The surface this nanobody covered was a largely hydrophobic patch where a helix lay beside an exposed strand, with a loop off to one side. It belonged to a FabA/FabZ beta-hydroxyacyl-(acyl-carrier-protein) dehydratase from Desulfuromonas.

The target sequence: MTSPVRNEILHSSCTDLRIEQDTAEQSFVLSEAFIGFSGHFPGYPIVPGVIQVLMAQIVAEQAGLVSQSPQAMQRAKFHRQLRPQERIVVRCTAKTVRGKSVIDAALLVDDELASTFWLTLA

The starting nanobody: QVQLVESGGGLVQAGGSLRLSCAASGSTSDALQMGWYRQAPGKQRELVAAILLGNMLYYADSVKGRFTLSRDNAKNTVYLQMNSLKPEDTAVYYCNVGRARDYWGQGTQVTVSS

Every structure, and every verdict on whether binding rose, fell or held, was computed rather than measured. Numbering ran sequentially along each chain, without an antibody scheme.

In the starting model, which served as the first lead, the binder's Leu32 in CDR1 and Leu52 and Leu53 in CDR2 gathered around Val50 of the target helix. Further along CDR2, Met56 lay between helix and strand, Leu57 made backbone hydrogen bonds with the strand's Gln71 and Met73, and Tyr58 leaned on that methionine. In CDR3, the backbone of Ala100 bonded to Ser38 of the target loop.

The first design combined Leu32→Trp, Met56→Trp, Leu57→His and Ala100→Glu, which together were predicted to impair binding severely. No reliable placement on the target emerged. Two tryptophans may have been too bulky for the spaces that leucine and methionine had filled beside target Val50 and Val53, but no single mutation could be blamed.

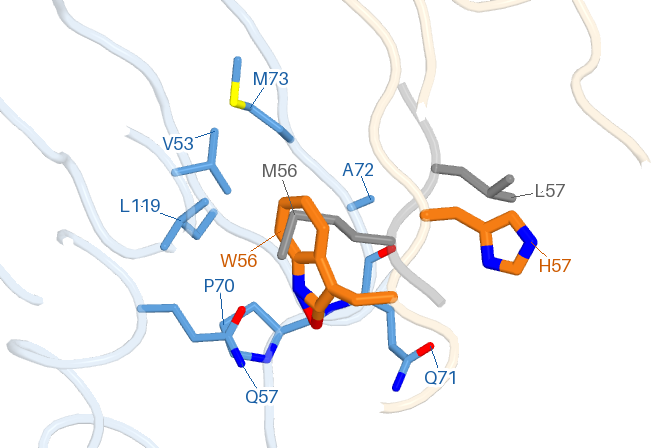
Met56→Trp and Leu57→His near target Val53, Pro70, Gln71 and Met73, with old side chains gray, new ones orange and target residues blue. Only one of the repeated predictions is pictured each time, with dashes for its possible hydrogen bonds; the discussion ignores those that don't recur across predictions.

With Leu32→Arg, Gln33→Tyr, Leu52→Ile and Leu57→Phe, the binder's modelled hold loosened drastically, and its position became uncertain. Binder Leu32 and Leu52 had both rested on target Val50. Bringing a charged arginine to that nonpolar spot was one plausible cost among several.

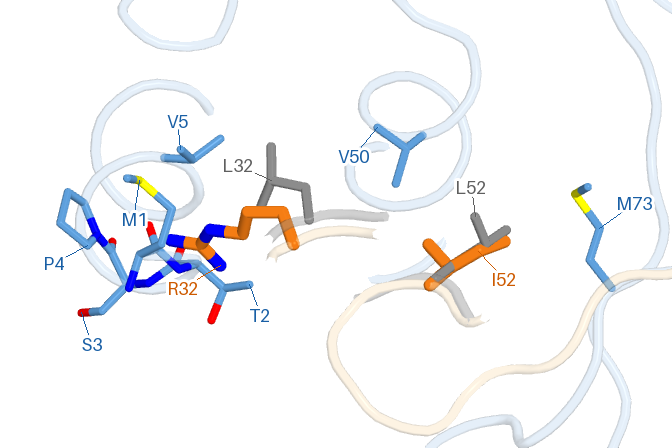
Leu32→Arg and Leu52→Ile, overlaid on the earlier pose, near target Met1, Thr2, Val50 and Met73.

A design with Leu32→Ile, Leu53→Ile, Asn55→Ile and Leu57→Tyr was built from the current lead, and was predicted to be much the weaker binder. The leucines at 32 and 53 had covered Val50, Val53 and Leu54 of the target helix, and now no dependable complex was found. Isoleucine is as greasy as leucine but branches closer to the backbone, so shape may have mattered, although the other mutations clouded that reading.

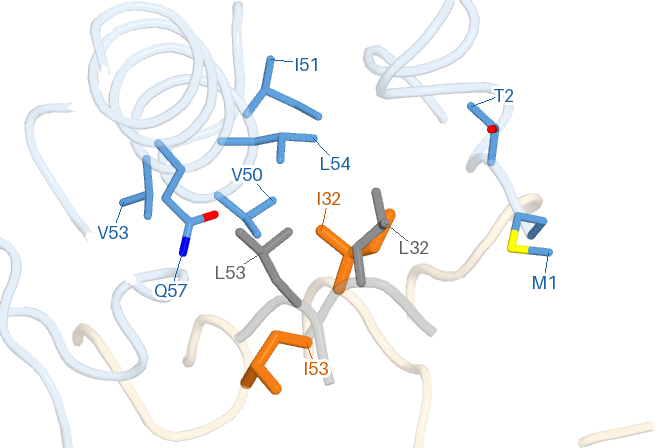
Leu32→Ile and Leu53→Ile beside target Val50, Ile51, Val53 and Leu54.

Met56→Tyr with Ala100→Gly was expected to leave the nanobody far less able to bind. The model could not settle on a pose. A rigid ring might not have fitted where methionine had threaded between target Val53 and Met73, and glycine might have slackened the backbone that bonded to target Ser38.

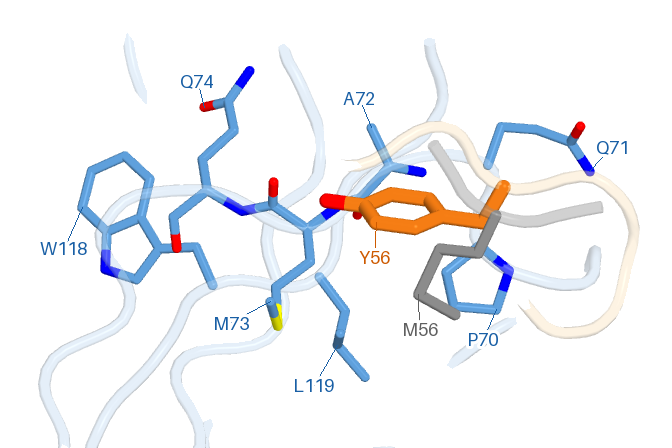
Met56→Tyr, overlaid on the earlier pose, among target Pro70, Ala72, Met73 and Leu119.

Swapped into the current lead, Leu53→Val, Asn55→Asp, Tyr58→Arg and Arg99→Ile sharply impaired predicted binding. No trustworthy pose remained to inspect. Binder positions 55 and 99 had only grazed the target, so suspicion fell more naturally on shortening Leu53 against the target helix, or on replacing the ring over target Met73 with a charged side chain.

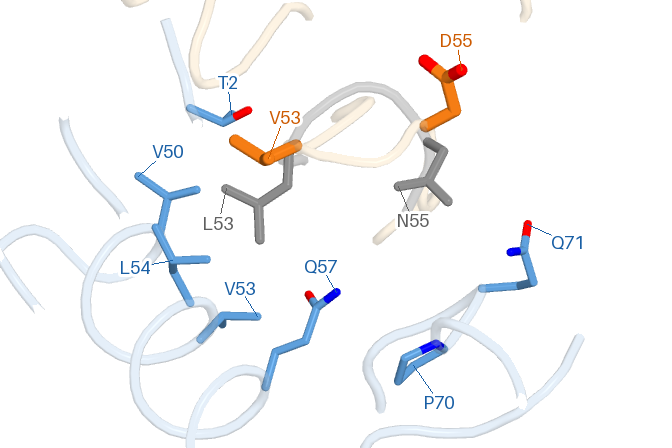
Leu53→Val and Asn55→Asp, overlaid on the earlier pose, near target Val50, Leu54, Pro70 and Gln71.

With Ala100→Thr alone, the computed hold was essentially unchanged. This CDR3 residue gave up its backbone hydrogen bonds to target Ser38 and settled against target Ile35, a contact suited to threonine's methyl group. The trade apparently came out even, and the starting design stayed the lead.

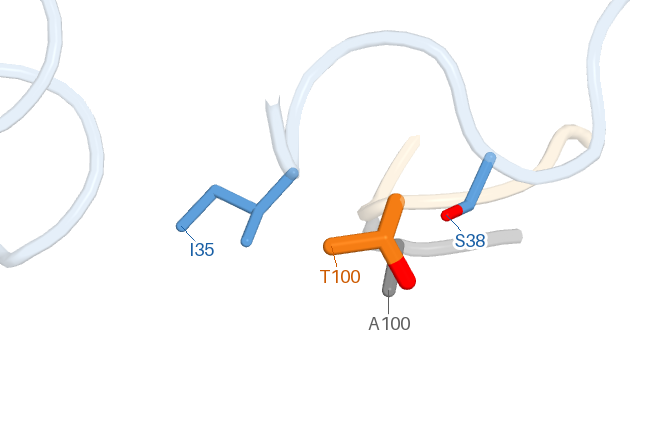
Ala100→Thr with target Ile35 and Ser38.

The design carrying Leu57→Val and Arg101→Ser was, by prediction, a far weaker binder than the current lead. It had no well-defined position on the target. Binder Leu57 had bonded to the target strand through its backbone, which valine could in principle also do, and Arg101 had merely brushed target Ser38 and Gly39. The old contacts did not explain so large a loss.

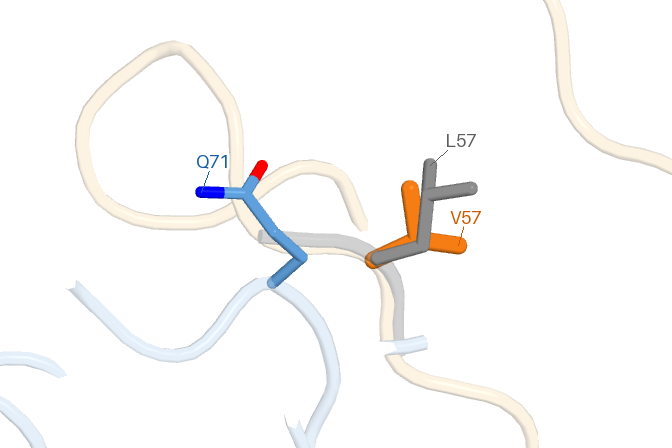
Leu57→Val beside target Gln71.

Leu57→Phe by itself was expected to leave the nanobody less able to bind. The backbone hydrogen bonds to target Gln71 and Met73 disappeared, leaving only a glancing contact with Met73. A side chain can influence where its backbone sits, and the larger ring may have pulled this stretch of CDR2 away from the strand.

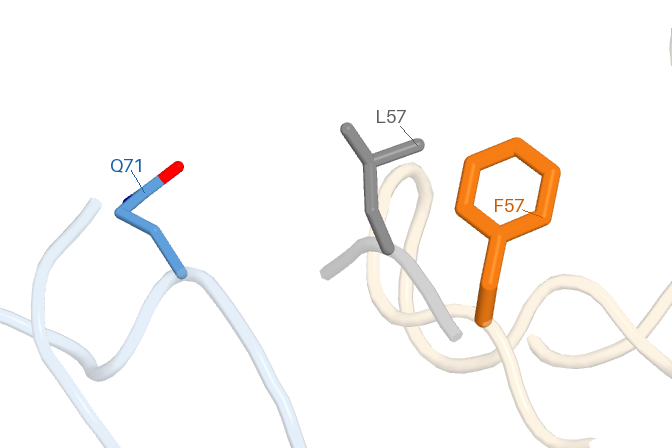
Leu57→Phe beside target Gln71.

Introduced into the current lead, Gln33→Phe impaired modelled binding. The CDR1 glutamine had just reached target Val50, whereas phenylalanine found no lasting partner. Adding hydrophobic bulk near a hydrophobic patch had bought no packing, though the loss of so faint a contact hardly explained the decline.

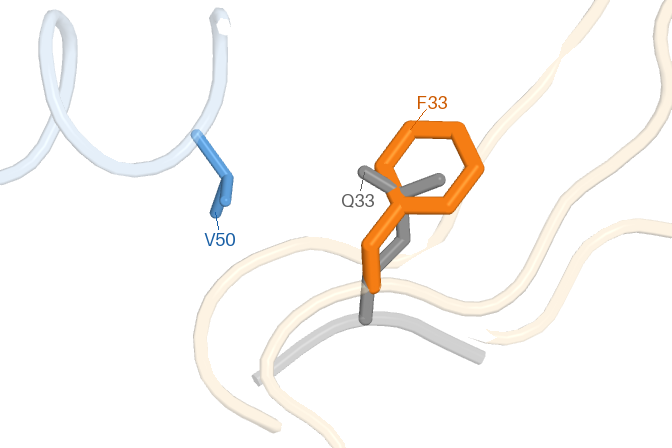
Gln33→Phe near target Val50.

With Asn55→Ser and Ala100→Thr, the predicted hold tightened, and this design became the current lead. Binder Asn55 had skimmed target Ser69, Pro70 and Gln71, while the smaller serine skimmed only Gln71. Thr100 lightly touched target Phe37 and Ser38 in place of alanine's hydrogen bonds. Because the threonine had been neutral alone, the gain probably depended on Ser55, by itself or in partnership with it. The contacts offered no clear mechanism.

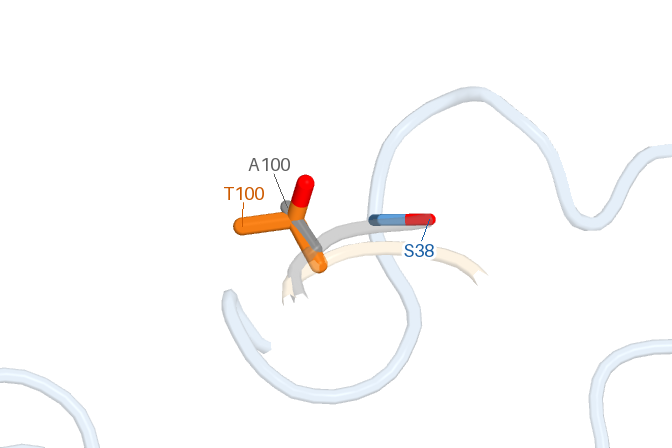
Ala100→Thr beside target Ser38.

A design with Leu53→Phe and Arg101→Lys was built from that lead, and computation made it much the weaker binder, with no convincing pose. Lysine preserved the charge at a position that scarcely met target Ser38. The likelier problem was a broad aromatic ring where leucine had fitted against target Val50 and Leu54, although the two mutations were not separated.

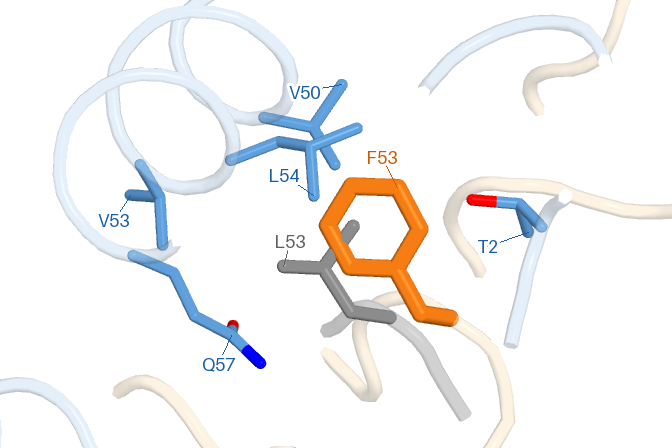
Leu53→Phe facing target Val50, Val53 and Leu54.

Gln33→Met with Tyr58→Phe was predicted to leave the nanobody far less able to bind. Binder Phe58 still rested on target Met73, but Met33 lacked glutamine's light touch on target Val50, and the binder's unchanged Met56 lost its own packing against Met73. Either the missing hydroxyl or the change at 33 might have shifted the neighbouring residues.

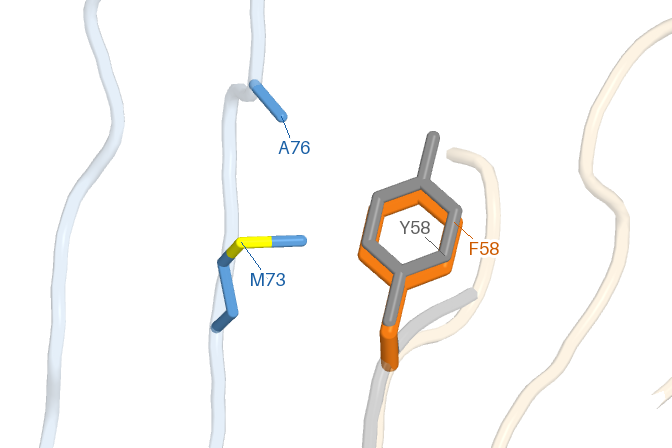
Tyr58→Phe with target Met73 and Ala76.

Placed alone in the current lead, Leu32→Val greatly impaired computed binding. Leucine had lain against target Val50, and with valine the nanobody could no longer be placed reliably. Valine is nonpolar too, but shorter and branched nearer the backbone, which suggested that this CDR1 position needed leucine's particular reach and shape. The designs containing tryptophan, arginine or isoleucine here were consistent with that.

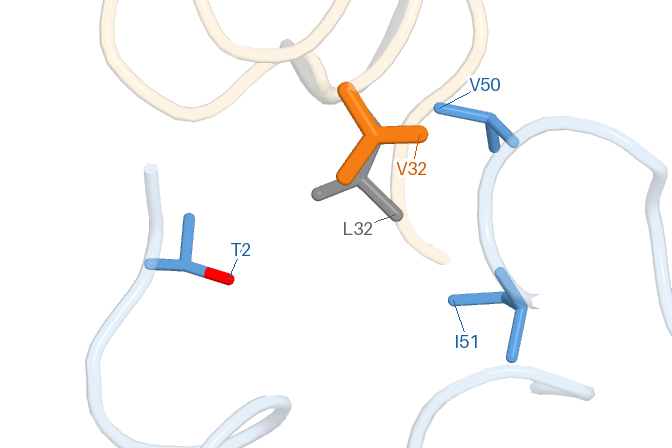
Leu32→Val, overlaid on the earlier pose, near target Thr2, Val50 and Ile51.

With Met56→Ile, the modelled hold tightened, and the mutation joined Ser55 and Thr100 in the current lead. Isoleucine kept the packing against target Pro70, Ala72 and Met73 while giving up Val53, Gln71 and Leu119. Touching less of the target was therefore no handicap. Perhaps the compact side chain had less flexibility to lose on binding, or its preference for an extended backbone steadied the adjacent strand pairing.

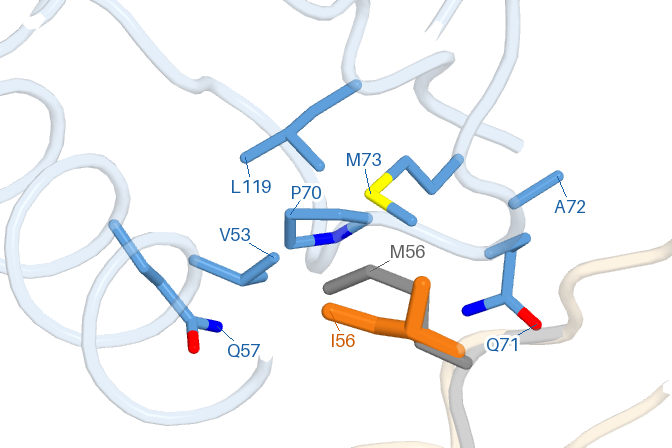
Met56→Ile among target Val53, Pro70, Ala72, Met73 and Leu119.

The design combining Ser29→Thr, Ser55→Lys, Arg101→Tyr and Asp102→Val was predicted to be a far weaker binder than the current lead. Yet Lys55 gained packing and a hydrogen bond with target Ser69, and binder Tyr101 and Thr100 gained backbone hydrogen bonds to target Ser38. Val102 lay against target His40 as aspartate had, and binder position 29 stayed out of contact. These contacts did not account for the loss, a reminder that added hydrogen bonds need not improve a design.

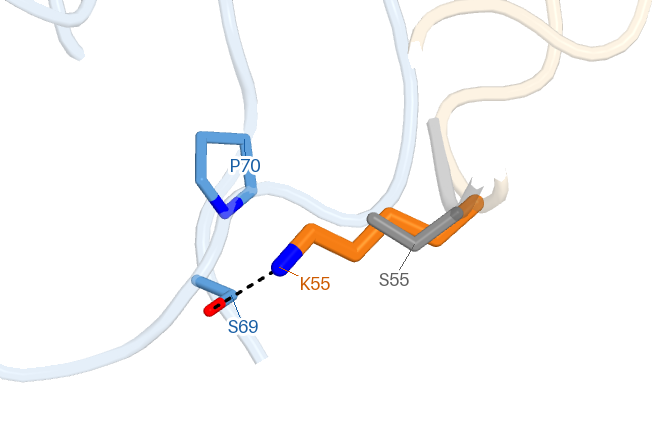
Ser55→Lys beside target Ser69 and Pro70.

Thr28→Ile, Met34→Leu, Gly54→Gln and Arg99→Leu were expected to leave the nanobody better able to bind, and all four entered the current lead. None of these positions had been in steady contact before. Now Gln54 in CDR2 hydrogen-bonded to target Thr2, Leu99 in CDR3 brushed target Met1, and the neighbouring Thr100 packed against that methionine. Ile28 and Leu34 in CDR1 still had no stable target partner. Engaging the target's N-terminus, with an amide for its threonine and nonpolar surface for its methionine, was a plausible source of the gain, but the credit belonged to the group.

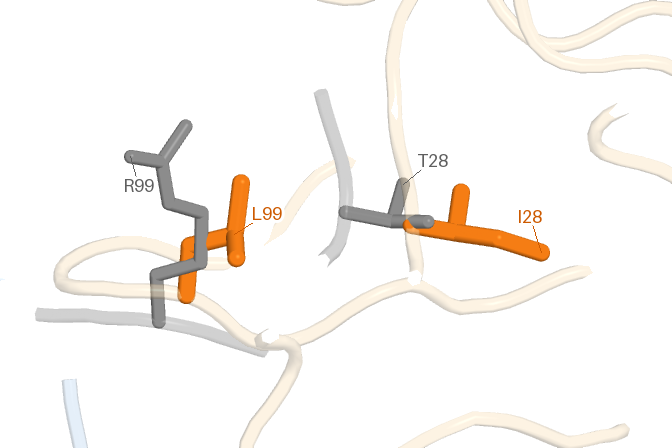
Arg99→Leu and Thr28→Ile on the binder, with no target residue near enough to be drawn.

Swapped into the current lead, Ile56→Met impaired predicted binding, so isoleucine stayed. Methionine recovered its wider reach, adding target Val53, Gln71 and Leu119 to Pro70, Ala72 and Met73. The preference for isoleucine had thus appeared in both directions and in two backgrounds, supporting the inference that fit or rigidity mattered more here than breadth of contact.

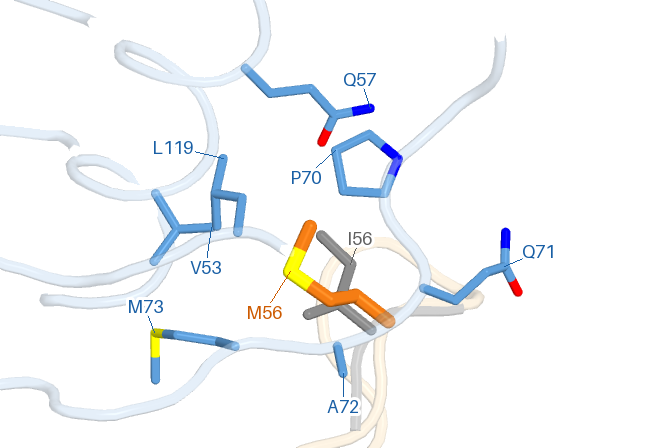
Ile56→Met among target Val53, Pro70, Gln71, Met73 and Leu119.

The best design overall therefore carried Thr28→Ile, Met34→Leu, Gly54→Gln, Asn55→Ser, Met56→Ile, Arg99→Leu and Ala100→Thr. It was predicted to bind far better than the starting nanobody, and its interface was modelled with confidence.

Its sequence: QVQLVESGGGLVQAGGSLRLSCAASGSISDALQLGWYRQAPGKQRELVAAILLQSILYYADSVKGRFTLSRDNAKNTVYLQMNSLKPEDTAVYYCNVGLTRDYWGQGTQVTVSS

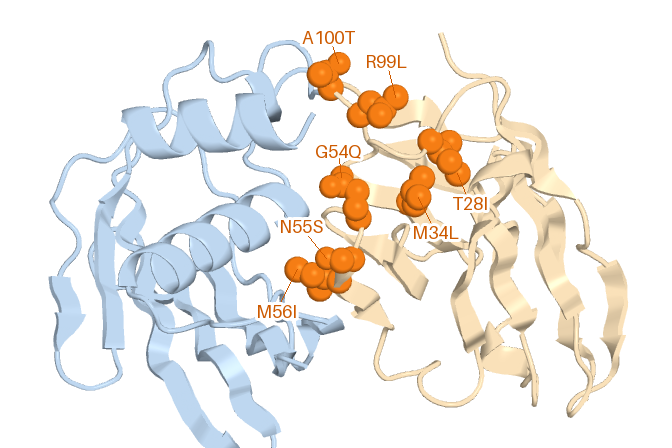
The whole final complex, with the target pale blue, the binder pale orange and the side chains that differ from the start as orange spheres.

What the predictions favored against this target was, above all, a closely fitted hydrophobic centre. Binder leucines at 32, 52 and 53 surrounded target Val50, with the clearest evidence for leucine itself at 32, since the other two were only changed in combinations. Along the target strand, the models favored isoleucine over methionine at 56, leucine at 57 with its backbone bonded to target Gln71 and Met73, and a retained tyrosine at 58 over Met73. Around the rim, the best design had a small serine at 55, kept glutamine at 33, and met the target's N-terminus with Gln54, Leu99 and Thr100, though the new residues were only beneficial as parts of the groups tested.

The predictions argued against shortening binder Leu32 and against phenylalanine at 33 or 57. Less directly, they discouraged new aromatic bulk or charge in the hydrophobic centre. They favored preserving the leucine cluster and the strand pairing, and choosing side chains for their fit rather than for how much of the target they touched.